The target is a YkgJ family cysteine cluster protein from a Candidatus Bathyarchaeota archaeon. Its binding site spans loops, strands and helices, and mixes nonpolar patches with charged side chains.

Target sequence: MCSVTSLMLSTTLPIARRNELFKCKLCGWKCCSLHPEVFEEDLERIRRVSPFFKPYLSPEGKMLLMGDKGYCPFLEKGRCMIHEHKPVLCKIYPFYPVNKMLLVPFLKLPDDVEVVKHGLEEYVFFFDEECPGVGEGDQVDFDEILRIFLNAKSLRSFP

Starting minibinder, 80 residues: MPKLSDEELEKRLRYYKKEARRTNGKSKSINLMVELIELKIKSRKTGDEKYQKMAFEKFKKAIMENPAHFELLLQIVMTP

In silico complex, binder last:
Amino acid sequence: MCSVTSLMLSTTLPIARRNELFKCKLCGWKCCSLHPEVFEEDLERIRRVSPFFKPYLSPEGKMLLMGDKGYCPFLEKGRCMIHEHKPVLCKIYPFYPVNKMLLVPFLKLPDDVEVVKHGLEEYVFFFDEECPGVGEGDQVDFDEILRIFLNAKSLRSFP
Amino acid sequence: MPKLSDEELEKRLRYYKKEARRTNGKSKSINLMVELIELKIKSRKTGDEKYQKMAFEKFKKAIMENPAHFELLLQIVMTP
């Protein structure tokens, strides 16, 4: 028997399709209004230009790029002051990889979504509908996005 | 994926309401987290499917405003 939750989880989620296009419009604000996770690799890069940077520690034990005013501490006058050293999740914005198996219990994915394999796992890519660059520009290299994301996560503490 | 107990939801709600006050309501991601947890609690208390539907709509926005918490958001919204 399908649950009420399953019936409400139709195909309306913003998941990237095959041949998705993207070009950053340099809007200067949307990605800096987020609180992305900061991995150890990111912390090293940031501290090269901001040696006293201390990330926010969430109750779930994640290091986040969050300032006291509810936006990124490196946003100044509409610009990212650490652009050349931005965290992995800022580099792959507006996309966010998700293991497909996390979604399967709850919904059926459309046939035309982008799927990238990594070993025995398959990933799909959520995107920020408010990013003006999605749907325009160049074909997105989702294989590269996934490699960047997974490499950053694996350096944390896996033996 | 195990569901959060009512006690765990209430603890998270208190925490994120405190964070919303600390940031003077200026963090969209914290505000959405508060709203989403409130909707889930109401869904459990009332059994009214409209609150689950509202939580799902908020979930869509919350994922991309708070991607670091993707698994927590999924745990809150998609479990009973």

The structures and binding effects described here are computed, and none has been measured. Each mutant is compared with its parent, the best design so far. Residues belong to the binder unless marked as the target's.

## Mutant 1

What does Arg12Tyr + Leu74Ile do? Predicted binding is essentially unchanged, so the starting design remains the parent. In helix 1, position 12 trades a salt bridge with target Glu60 for packing against target Pro59. In helix 4, Ile74 keeps contact with target Phe106 but loses target Leu102.

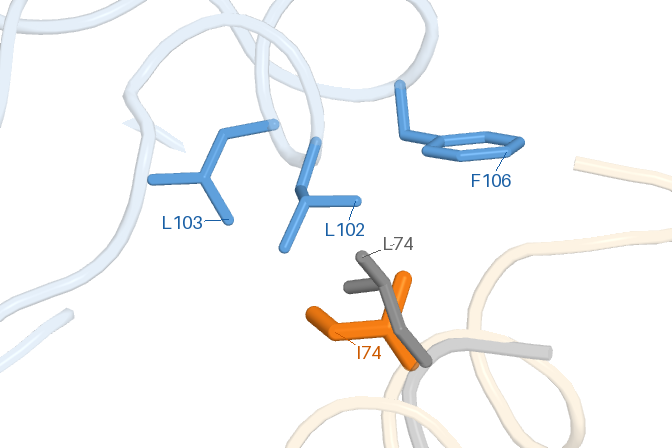
Leu74Ile, with the old side chain gray, the new one orange, and target Leu102, Leu103 and Phe106 blue. Dashes in these pictures mark polar contacts in a single prediction; the discussion ignores those that don't recur across predictions.

## Mutant 2

How does Phe59Leu + Ile63Met fare in helix 3? It is predicted to be neutral and is not kept. Neither side chain at 59 touches the target consistently, and methionine at 63 meets target Phe126 as isoleucine does.

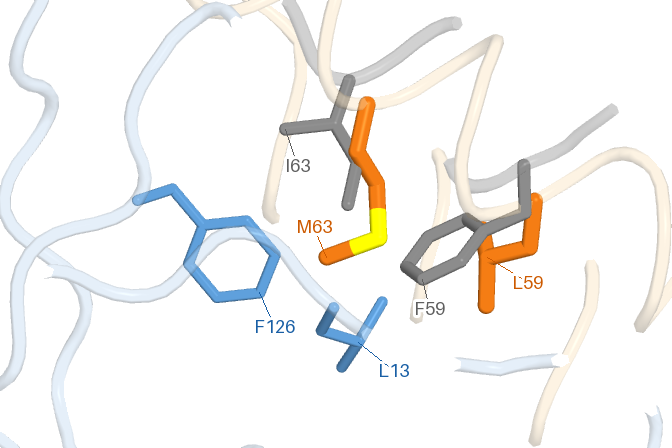
Phe59Leu + Ile63Met with target Leu13 and Phe126.

## Mutant 3

What about Met64Arg + Glu65Ala, also in helix 3? This mutant is predicted to bind more tightly and becomes the parent. Met64 lies against target Tyr96, Phe127 and Asp128. In a shifted pose, Arg64 instead forms a salt bridge with target Glu129, hydrogen-bonds to the backbone of target Thr12 and touches target Pro14. Ala65 gives up a salt bridge with target Lys30 but removes a negative charge near target Glu130. Both swaps plausibly suit this acidic loop, though neither is tested alone.

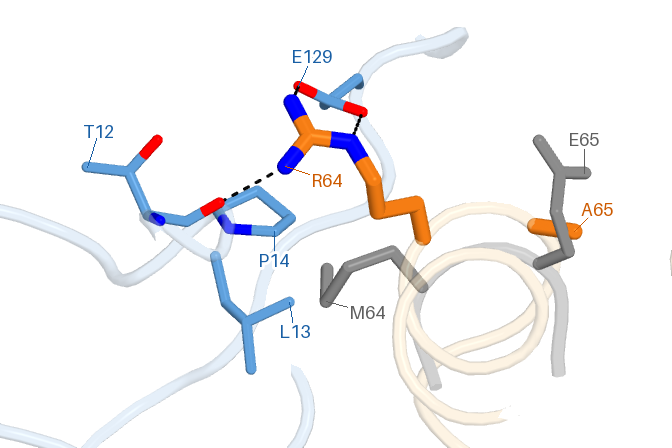
Met64Arg + Glu65Ala with target Thr12, Pro14 and Glu129, the old binder overlaid on the new pose.

## Mutant 4

What follows from Tyr15Trp + Arg64Met? Predicted binding is about the same, and the parent stays. In helix 1, the larger ring keeps target Ser58 and Pro59 and adds target Leu64 and Met66. Methionine loses arginine's salt bridge and hydrogen bond, so a gain may be cancelling a loss.

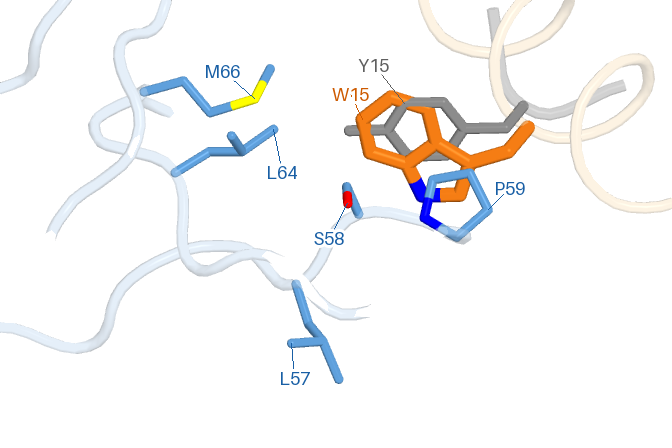
Tyr15Trp with target Ser58, Pro59, Leu64 and Met66.

## Mutant 5

Does Tyr16Arg + Ile63Val matter? The calculation shows no clear preference, so the parent stands. In helix 1, a salt bridge replaces tyrosine's hydrogen bond and packing with target Glu60, perhaps an even exchange. Val63 retains target Phe126 and also meets target Leu13.

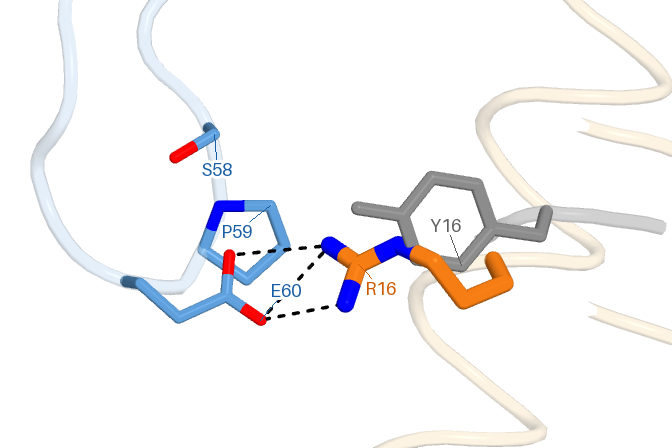
Tyr16Arg with target Ser58, Pro59 and Glu60.

## Mutant 6

What is the effect of Phe59Met + Arg64Asn? Predicted binding is greatly reduced, and the pair is dropped. The pose shifts, and position 59 moves from target Phe106 to target Leu9. The short, uncharged Asn64 hydrogen-bonds to target Glu129 but lacks arginine's salt bridge and other loop contacts. Either swap could contribute.

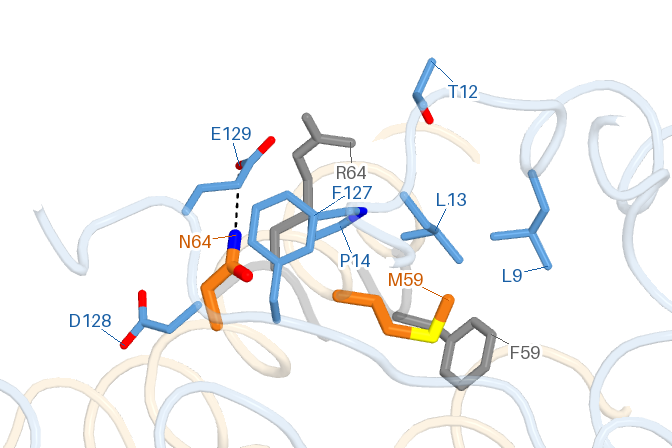
Phe59Met + Arg64Asn with target Leu9, Thr12, Pro14 and Glu129.

## Mutant 7

How does Arg22Phe + Gln52His compare? It is predicted to be neutral, leaving the parent in place. As the pose shifts, position 22 in helix 1 leaves target Gly70 for target Tyr56, Met66, Gly67 and Asp68, while His52 in helix 3 gains target Val4. Contacts lost by Lys11 and Arg12 may offset these additions.

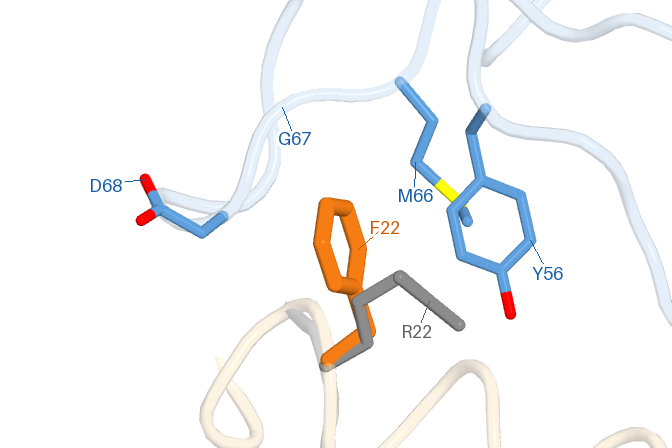
Arg22Phe with target Tyr56, Met66, Gly67 and Asp68, the old binder overlaid on the new pose.

## Mutant 8

What does Glu19Leu + Thr23Gln do in helix 1? Predicted binding is effectively unchanged, and neither swap is kept. Leucine rests on target Met66 as glutamate does. Gln23 makes fuller contact with target Gly70, while Glu71 loses its hydrogen bond to target Tyr96.

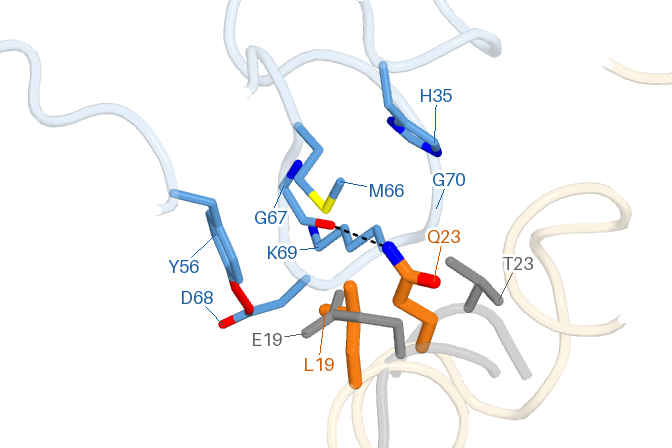
Glu19Leu + Thr23Gln with target His35, Met66 and Gly70.

## Mutant 9

And Phe56Leu + Leu72Asn? The pair is predicted to be neutral and is set aside. In helix 3, Leu56 loses the ring's packing against target Met8 and Phe106. In helix 4, Asn72 stays against target Glu60 and replaces packing on target Lys62 with a hydrogen bond, which may compensate.

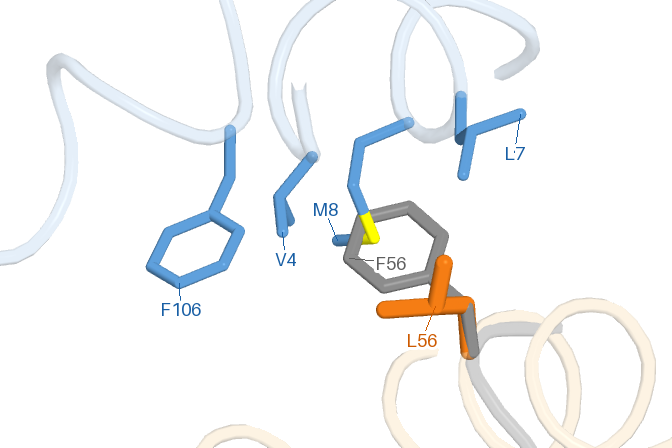
Phe56Leu with target Leu7, Met8 and Phe106.

## Mutant 10

What happens with Asn66Phe + Leu72Ile? The calculation disfavors it, so the parent stays. Asn66, in the loop before helix 4, hydrogen-bonds to the backbone of target Leu34, which a phenylalanine side chain cannot do. Ile72 preserves contact with target Glu60 and Lys62, making the lost bond a likely but unproven cause.

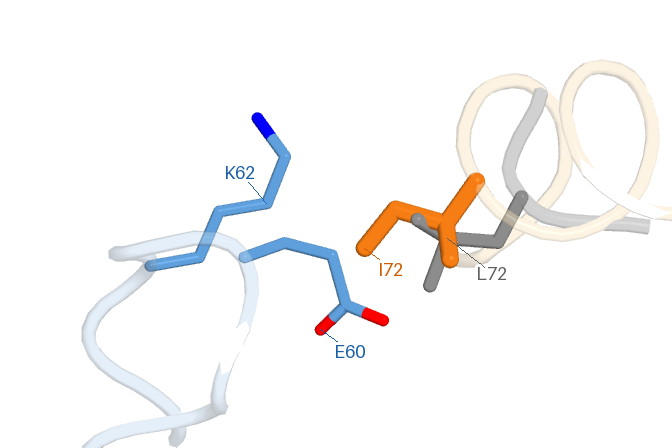
Leu72Ile with target Glu60 and Lys62.

## Mutant 11

How does Lys11Arg + Phe59Tyr perform? It is predicted to bind more weakly and is discarded. In helix 1, Arg11 adds a backbone hydrogen bond to the existing contact with target Pro59. However, position 59 loses target Phe106 and Glu71 loses target Tyr96, which may outweigh that bond.

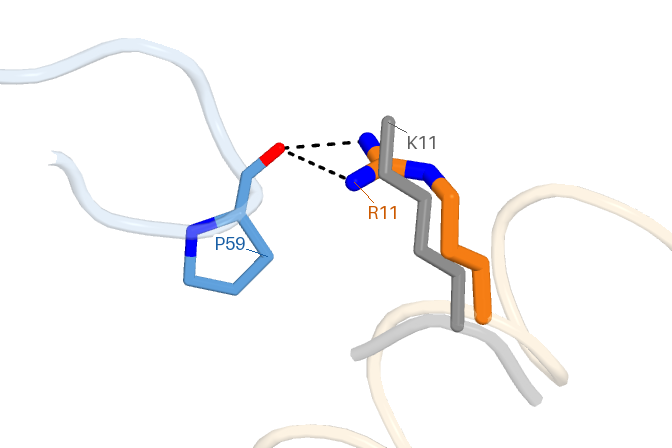
Lys11Arg with target Pro59.

## Mutant 12

What comes of Tyr15Trp + Lys60Val? Predicted binding is improved, and this becomes the parent. Tryptophan extends tyrosine's contacts with target Ser58 and Pro59 to target Tyr56, Leu64 and Met66, a largely nonpolar patch suited to its broad ring. In helix 3, Val60 gives up lysine's contacts with target Met8 and Thr11 and only grazes the surface. A benefit from Trp15 would also fit mutant 4, where Arg64 is removed, but Val60 may share the credit.

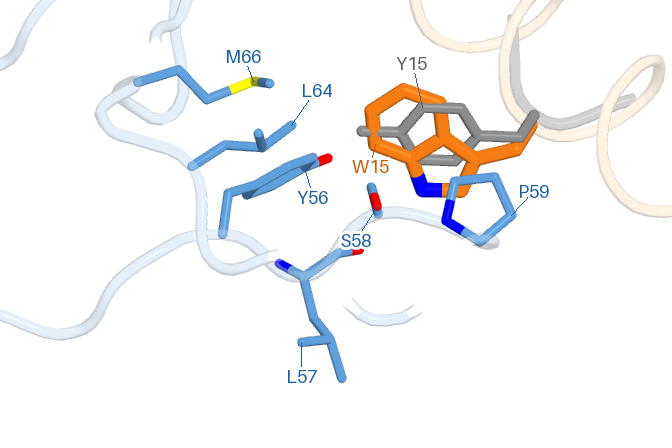
Tyr15Trp with target Tyr56, Ser58, Pro59, Leu64 and Met66.

## Mutant 13

Does Thr23Val + Ser27Asn make a difference? It is predicted to be neutral and is not adopted. Position 23 remains marginal. Unlike serine, loop residue Asn27 hydrogen-bonds to target His35 and the backbone of target Ser33, but Arg22 loses its bond to target Tyr56.

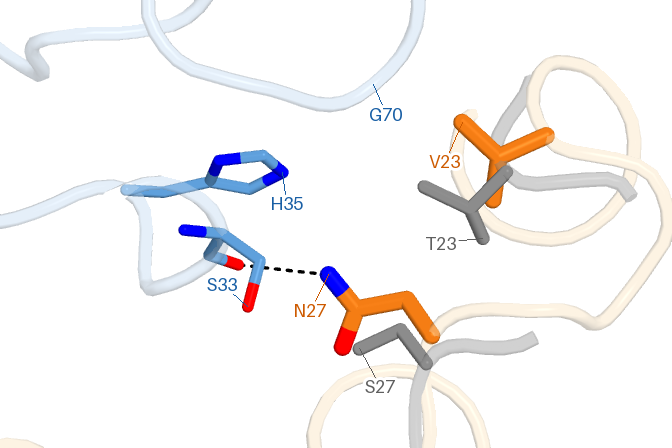
Thr23Val + Ser27Asn with target Ser33, His35 and Gly70.

## Mutant 14

What about Leu74Ile + Gln75Phe in helix 4? Predicted binding is reduced, and the parent stands. Ile74 again loses target Leu102, and position 75 has no stable contact either way. Since Ile74 is tolerated in mutant 1, the cost may lie partly elsewhere, as Trp15 loses target Leu64 and Met66.

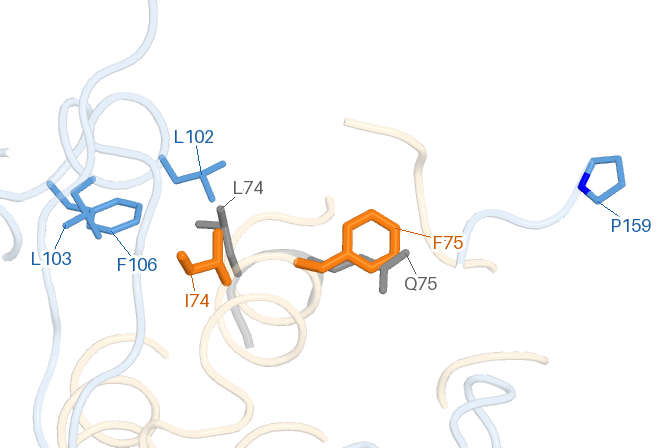
Leu74Ile + Gln75Phe with target Leu102, Leu103 and Phe106.

## Mutant 15

Where does Tyr16Lys + Pro67Asn lead? It is predicted to be strongly deleterious and is dropped. Lys16 replaces tyrosine's hydrogen bond to target Glu60 with a salt bridge, as the tolerated Arg16 does. At the start of helix 4, Asn67 loses proline's packing on target Phe126, and the pose shifts. Losing that rigid, nonpolar ring may matter, though the swaps cannot be separated.

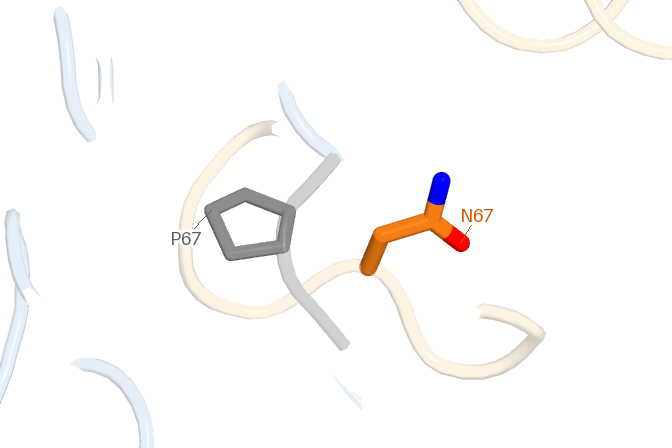
Pro67Asn, with the old binder overlaid on the new pose and no target residue near enough to draw.

## Mutant 16

How does Glu8Lys + Phe70Tyr fare? It is disfavored by the calculation and not kept. Position 8 in helix 1 loses only a glancing contact. In helix 4, Tyr70 hydrogen-bonds to the backbone of target Pro97 and keeps target Val98 and Phe126, but leaves target Leu102 and Leu103. Satisfying the hydroxyl may pull the ring away from those leucines.

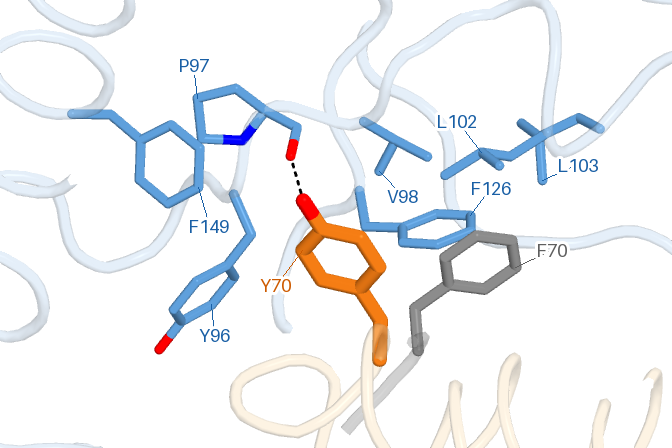
Phe70Tyr with target Pro97, Val98, Leu102, Leu103 and Phe126.

## Mutant 17

What results from Arg12Glu + Leu74Asn? The mutant is predicted to bind more weakly, so the parent remains. Glu12 replaces the salt bridge to target Glu60 with a like charge, and polar Asn74 scarcely reaches target Leu102 and Phe106. Repulsion and lost packing are both plausible costs.

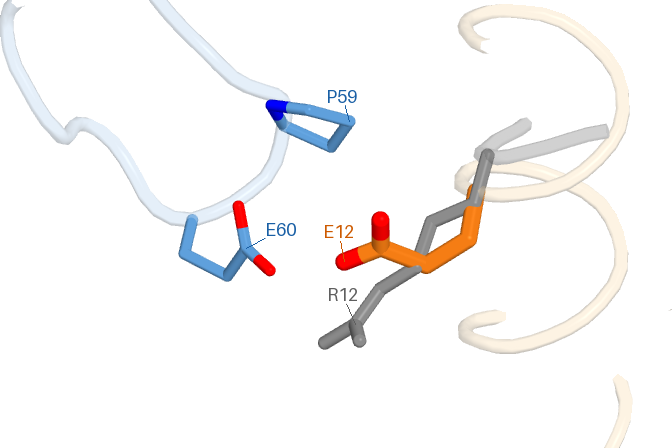
Arg12Glu with target Pro59 and Glu60.

## The final design

Which design comes out best? Mutant 12, carrying Tyr15Trp + Lys60Val + Met64Arg + Glu65Ala, is predicted to bind far more tightly than the starting design, and its interface is modelled with confidence.

Final sequence: MPKLSDEELEKRLRWYKKEARRTNGKSKSINLMVELIELKIKSRKTGDEKYQKMAFEKFVKAIRANPAHFELLLQIVMTP

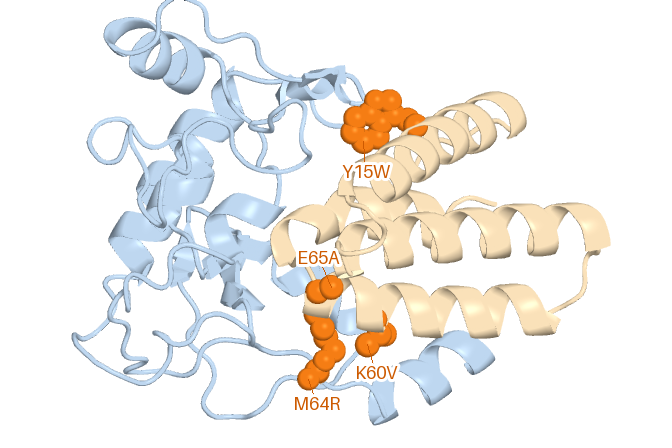
The final complex, with the target pale blue, the binder pale orange and side chains that differ from the start as orange spheres.

What does this target want from a binder? In helix 1, the predictions favor a broad aromatic at 15 over target Tyr56, Pro59, Leu64 and Met66, with partners for target Glu60 at 12 and 16. Near the target's acidic Glu129 and Glu130, they favor a long, positive side chain at 64 beside a small, uncharged one at 65. Asn66 supplies a hydrogen bond to the target's backbone, while nonpolar Ile63, Pro67, Phe70 and Leu74 cover the patch around target Leu102, Phe106 and Phe126.

Because the swaps come in pairs, the cautions are inferences. The predictions argue against a negative charge at 12, asparagine at 64, phenylalanine at 66, and added polarity at 67, 70 or 74. Extra contacts bring little predicted benefit when existing ones are lost in exchange.